Researcher: The target is mitochondrial methylmalonyl-CoA epimerase from Psoroptidia, possibly one domain of it: MLRIYSKNLLISMMCQKRLPHQTFKRYNNSNSSGSSWKILRLNHIAIASKTIEESSTLYKDKFRMETSDKHAQPDHGVNTMFVDCGNTKIELLDPIADCKSPIENFLDKNPTGGIHHLCFEVDNLDAACLDLRQRGLRLLSDRPKIGAHGKPVIFCHPKDCSGVLIELEQA

The starting design is a 70-residue minibinder: QTINSLIDILAQFLAMEDTADEAARWFLKFVGETDVTEDQVRQLFDAFLEFMRAVYGLDEEEVIARIRRQ

The predicted pose of the binder on its target:
């Protein structure tokens, strides 16, 4: 059963006094002089739409490209299908009903769909995070997390990336 | 949905907003529309604080003030 909280209750929960022993160490450089990392390849281009059944027809039927099956990723709120492009792949996404999905807001703003993000593989994601933060790039979280495909990932803020949401994924 | 996945989804959701006030409004919407426990609400709020500091340079008091204005 869905729990529904009033706005006032949510604000109360958020504003309760936090435990004083929880210390936030600034996520920061441990060794800036030794950091080395590089982009290995473009892993995928993600294209969001309201339904993969419709968006896949371009690639399957008109371009006659090879595709994977449609796979549900309910923990991440999306269905996925890969289109093999030879040197990279397209990841087709649609939202799973009754799940929270990262593409809901995107599709509200782009109802016909579009490119949601680019994903680059990196050889050392932790080094990339330290170096990119030190250079002023905003990351959407303090540390990498396991993405929908089982690898550590982190996202860069689109306003630092010419409006493009960029995912970095550990090889 | 696991808490770690909800945190990732939240960050991507918030990145589509142009201002800190819009991010705060969408955070309240996200939490209010998601089937979460009280403990998960606190974890999502901690993640939201990290986002607001990282992206907008705001401290906890500034973030709470923006939430109260929504």
């Amino acid at each position: 059963m869905l729990r529904i909280y009033s706005k006032n209750l949510l604000i109360s929960m958020m504003c309760q006094k936090r435990l004083p022993h929880q210390t936030f160490k600034r996520y920061n450089n441990s060794n800036s002089s030794g950091s080395s990392w590089k982009i290995l390849r473009l892993n995928h281009i993600a294209i969001a739409s309201k339904t993969i059944e419709e968006s896949s027809t371009l690639y399957k039927d008109k371009f006659r490209m090879e595709t994977s099956d449609k796979h549900a990723q309910p923990d991440h709120g999306v269905n996925t299908m890969f289109v093999d492009c030879g040197n990279t792949k397209i990841e087709l996404l649609d939202p799973i009903a009754d799940c929270k999905s990262p593409i809901e807001n995107f599709l509200d703003k782009n109802p016909t769909g579009g490119i949601h993000h680019l994903c680059f593989e990196v050889d050392n994601l932790d080094a990339a995070c330290l170096d990119l933060r030190q250079r002023g790039l905003r990351l959407l979280s303090d540390r990498p997390k396991i993405g929908a495909h089982g690898k550590p990932v982190i996202f860069c803020h689109p306003k630092d990336c010419s409006g493009v949401l960029i995912e970095l994924e550990q090889a | 949905q696991t808490i770690n996945s909800l945190i990732d989804i939240l960050a991507q959701f918030l990145a589509m907003e142009d201002t800190a006030d819009e991010a705060a409004r969408w955070f309240l919407k996200f939490v209010g529309e998601t089937d979460v426990t009280e403990d998960q609400v606190r974890q999502l709020f901690d993640a939201f604080l990290e986002f607001m500091r990282a992206v907008y340079g705001l401290d906890e008091e500034e973030v709470i003030a923006r939430i109260r204005r929504q």

How does it sit?

Modeller: Every complex here is modelled and every outcome predicted, not measured. The binder's N-terminus and first helix lie along target Asp75, Lys100 to Asn105, and a patch including Leu140 and Phe155. Its other helices gather around target Leu10, Met13 and Met14, with the third also reaching Asp142.

Researcher: Would you expect Q1M with S5R to push affinity up or down?

Modeller: Down, by prediction. Binder Gln1 hydrogen-bonds to the backbone of target Pro74, Asp75 and Lys100, while Ser5, in the first helix, bonds to Asp75. Methionine lacks the amide and arginine is much bulkier than serine, so either could disrupt this network, but the new pose is uncertain.

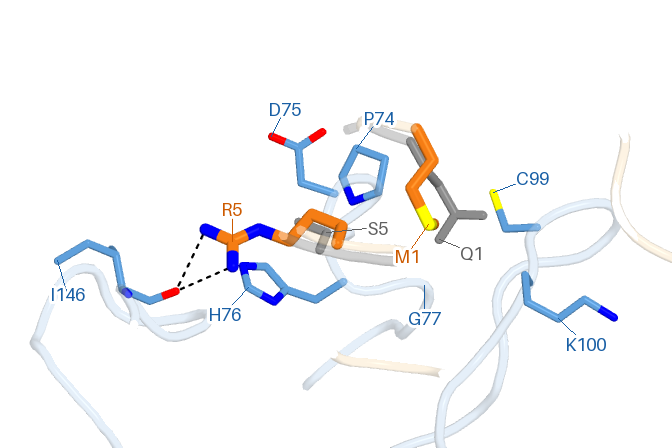
Q1M and S5R near target Pro74, Asp75 and Lys100, with old side chains gray, new ones orange and target residues blue. Dashes in these pictures mark polar contacts in a single prediction; only those that persist from model to model count as bonds in the text.

Researcher: The design with T2D and V41L binds about as well as the incumbent, our best so far. True or false?

Modeller: True, as modelled, so the start stays. At binder position 2, aspartate replaces hydrogen bonds to target Asp75 with a close approach of like charges. In the third helix, Leu41 rests against target Tyr5, Leu10 and Met13, as valine does.

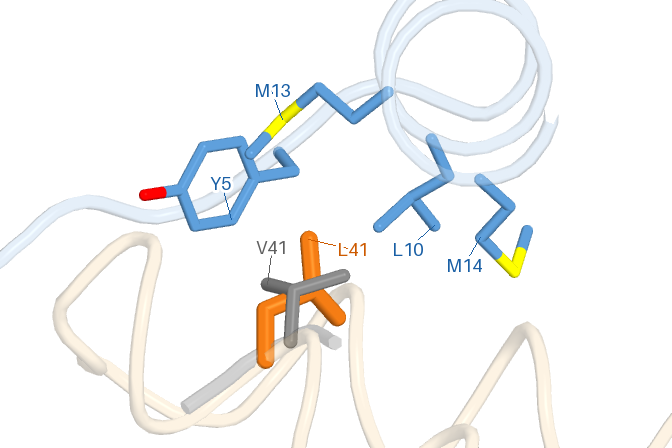
V41L beside target Tyr5, Leu10, Met13 and Met14.

Researcher: Will the target be bound less tightly after N4Q and A54G?

Modeller: No, about equally tightly in the prediction. Binder residue 4 only grazes target Lys145 either way. Glycine gives up the faint contact of third-helix Ala54 with target Arg138 and Leu139, apparently at little cost.

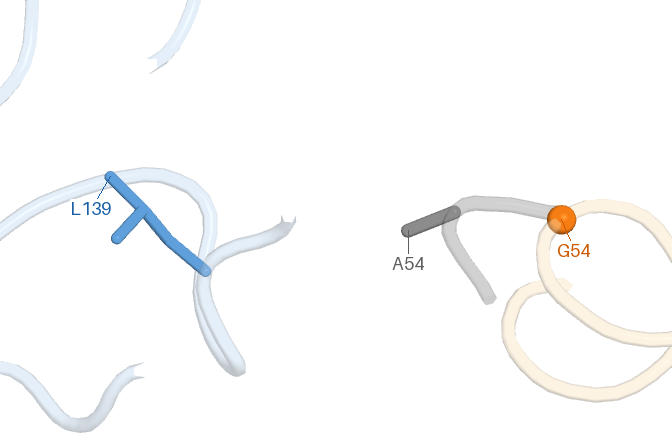
A54G beside target Leu139.

Researcher: Do Q1M and A15L make the binder stickier?

Modeller: No, it is predicted to be far less sticky, with no reliable pose. Besides removing the Gln1 amide, this design enlarges first-helix Ala15, which nestles against target Leu140 and Pro158. Leucine may not fit there.

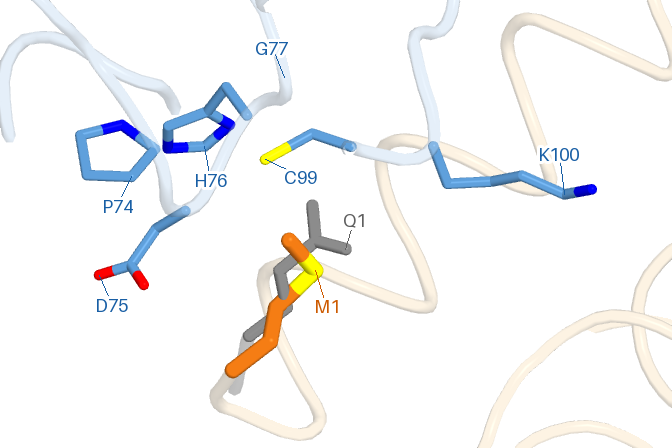
Q1M near target Pro74, Asp75 and Lys100.

Researcher: Tighter or looser after Q1F and E50Q?

Modeller: Looser, as computed. Glutamine should ease the repulsion between third-helix Glu50 and target Asp142, but phenylalanine cannot reproduce the side-chain hydrogen bonds of binder Gln1. The placement is too doubtful to confirm either effect.

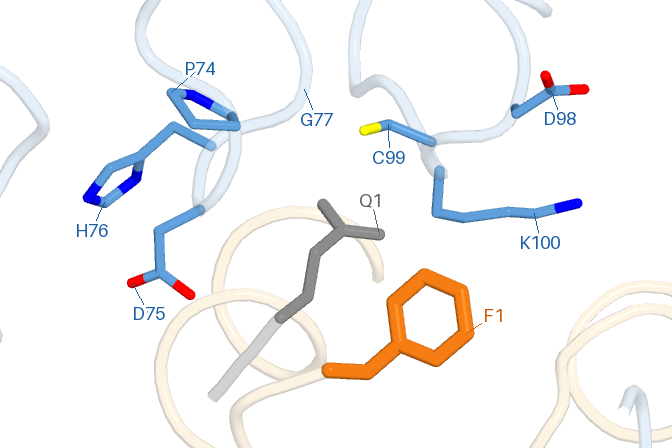
Q1F, overlaid on the earlier design's pose, near target Asp75, Cys99 and Lys100.

Researcher: What is your view of T2K with D46T: affinity up or down?

Modeller: Predicted affinity goes down. The changes remove the Thr2 hydroxyl that bonds to target Asp75 and the third-helix Asp46 charge that pairs with target Arg18. Lysine might suit Asp75, but no dependable pose shows it.

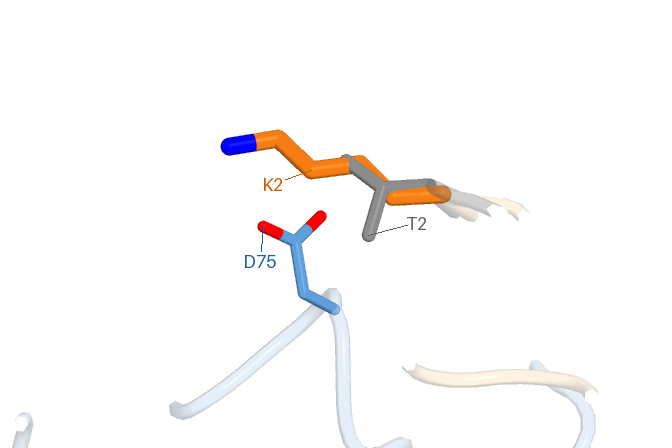
T2K beside target Asp75.

Researcher: Suppose I claim that M16T with L49Y matches the incumbent.

Modeller: False; it is predicted to bind worse. Binder Met16, ending the first helix, leans on target Asn105, while third-helix Leu49 just brushes target Arg18. Threonine may be too short or tyrosine too large; the new contacts are unresolved.

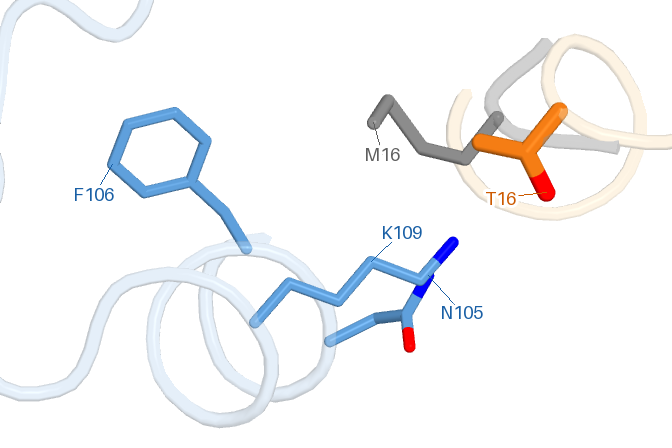
M16T near target Asn105, Phe106 and Lys109.

Researcher: Is the target held less tightly after V31L and F45Y?

Modeller: No, modelled binding is about equal, and the start remains the incumbent. Second-helix residue 31 keeps its hydrophobic contact with target Leu10. Third-helix Tyr45 preserves the ring against target Met14 and also reaches Arg18, without evident benefit.

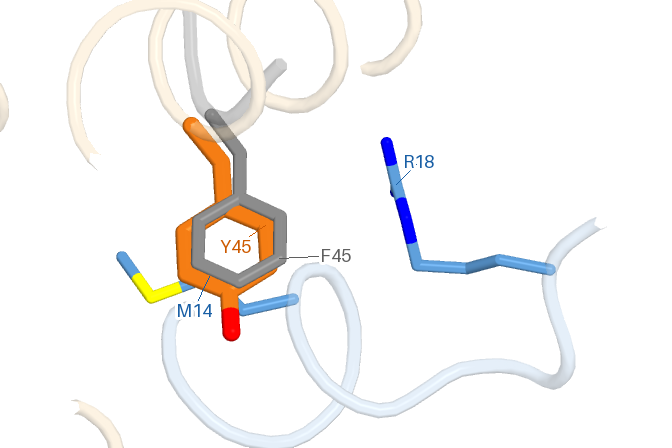
F45Y beside target Met14 and Arg18.

Researcher: Is the binder stickier with A11L and A54N?

Modeller: Yes, far stickier by prediction, and this becomes the incumbent. First-helix Leu11 keeps alanine's contact with target Leu140 and extends to Lys145. Binder Asn54 hydrogen-bonds to target Arg133 and Asp142, whereas alanine hardly reaches the surface. Fuller packing and new polar bonds could both contribute.

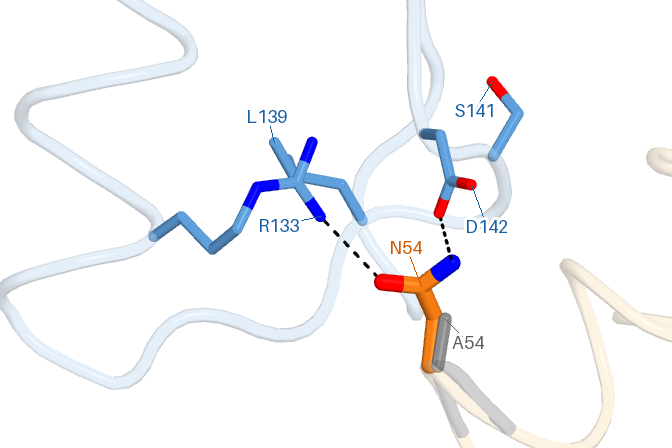
A54N near target Arg133 and Asp142.

Researcher: Tighter or looser after W26E?

Modeller: Tighter, in the prediction, so it is carried forward. Second-helix Trp26 has no consistent target contact, while glutamate accepts a hydrogen bond from target Asn105. Binder Phe13 also settles against target Lys100, Ser101 and Pro102, although Leu11 leaves Lys145. The gain belongs to this single change, plausibly through both bonding and repacking.

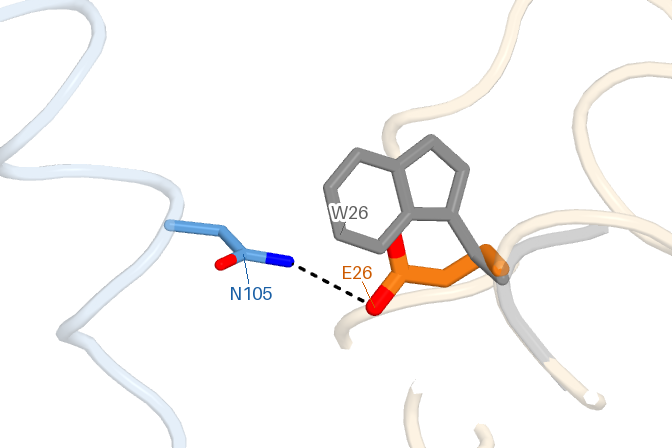
W26E beside target Asn105.

Researcher: Which way do you think I9L and F13N move affinity?

Modeller: Neither way, the prediction suggests, so they are not kept. In the first helix, Leu9 adds target His76 to isoleucine's contacts, and Asn13 trades some aromatic packing for hydrogen bonds to the backbone of target Ser101 and Asn105. Binder Glu26 loses its bond to Asn105, so gains and losses may cancel.

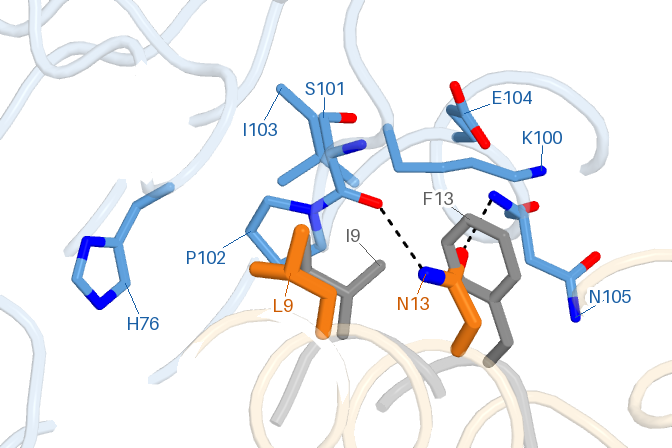
I9L and F13N near target His76, Ser101, Pro102 and Asn105.

Researcher: True or false: Q1R with R42Q leaves binding about equal?

Modeller: False; computed binding is far worse. In the incumbent, Gln1 bonds to the backbone of target Asp75 and Lys100, and third-helix Arg42 to that of target Met13. Both anchors may be lost, though the new arrangement cannot be trusted.

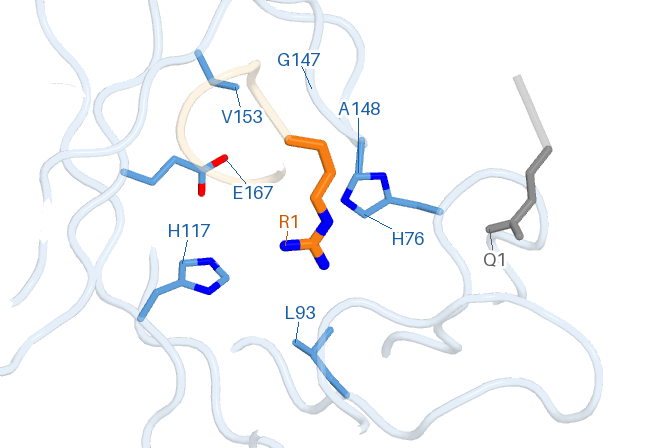
Q1R, superposed on the earlier design's pose, with target His76, His117 and Glu167.

Researcher: Will E50R loosen the hold on the target?

Modeller: Yes, the predicted hold is far looser. Binder Glu50 bonds to the backbone of target Asp142 despite their like charges, and arginine substitutes a salt bridge. That looks attractive, so the contacts do not readily explain the drop. Losing the backbone bond may matter, as may losing binder Val41's contact with target Leu10.

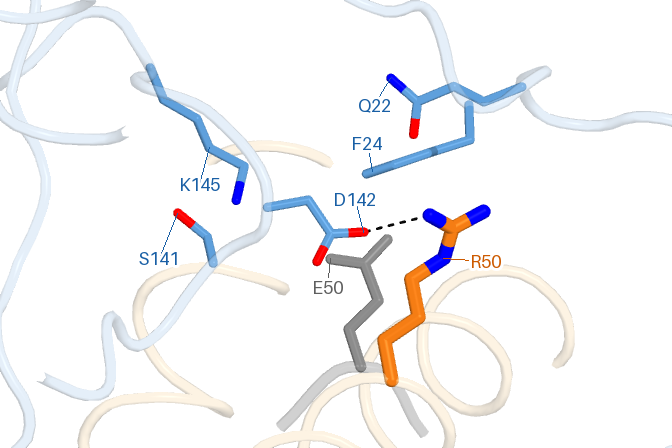
E50R near target Ser141, Asp142 and Lys145.

Researcher: Do D8L and F13N give a stickier binder?

Modeller: Yes, stickier as modelled, and both join the incumbent. First-helix Asp8 scarcely meets target Phe155, whereas leucine lies against Phe155 and Lys145. Binder Asn13 again bonds to the backbone of target Ser101 and Asn105. Since F13N with I9L makes little difference, hydrophobic packing by Leu8 is a plausible cause, though it is not isolated.

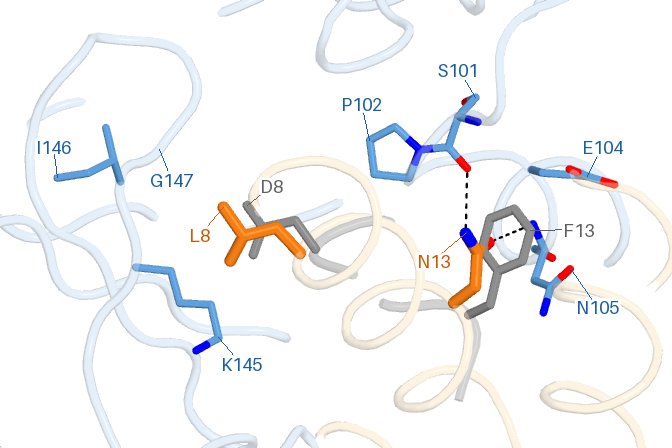
D8L and F13N near target Ser101, Asn105 and Lys145.

Researcher: Tighter or looser with E38L and N54Y?

Modeller: Looser, by prediction. Third-helix Leu38 touches target Tyr5 and Met13, but the backbone bond to Tyr5 disappears, as do binder Asp35's contacts with target Leu2 and the Arg3 backbone. Binder Tyr54 still bonds to target Asp142 and adds packing, so the harm may lie around position 38, but either change could be responsible.

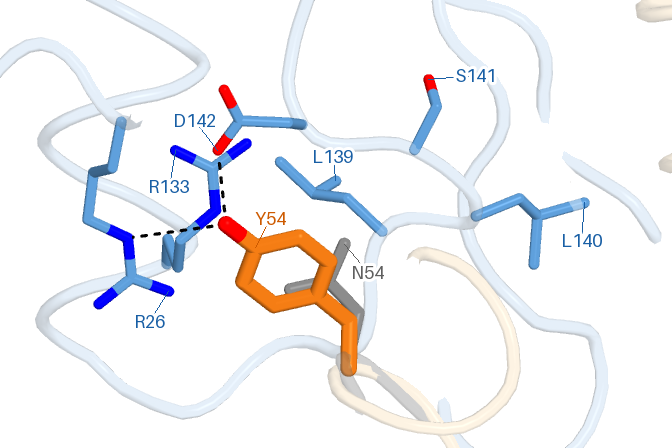
N54Y near target Arg133, Ser141 and Asp142.

Researcher: Which design ranks highest overall?

Modeller: The one carrying D8L, A11L, F13N, W26E and A54N, which has a confidently modelled interface and is predicted to bind far better than the start: QTINSLILILLQNLAMEDTADEAAREFLKFVGETDVTEDQVRQLFDAFLEFMRNVYGLDEEEVIARIRRQ

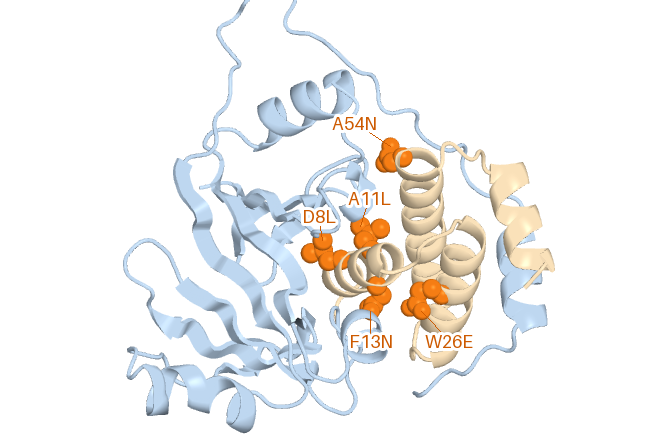
The final complex, with the target pale blue, the binder pale orange and side chains differing from the start as orange spheres.

Researcher: What does this target want from a binder?

Modeller: The predictions favor leucines at binder positions 8 and 11, against target Leu140, Lys145 and Phe155. Around them they favor hydrogen-bonding groups: Glu26 for target Asn105, and Glu50 and Asn54 for target Asp142. Binder position 13 accommodates asparagine, while 31, 41 and 45 tolerate similar, largely hydrophobic replacements against the target helix bearing Leu10 and Met14.

They also favor keeping binder Gln1 and the small polar Thr2 and Ser5 near target Asp75, and a small residue at 15, although that evidence comes from paired changes. Every design replacing Gln1 fares worse. The clearest thing to avoid is arginine at binder position 50, however inviting the opposite charge looks.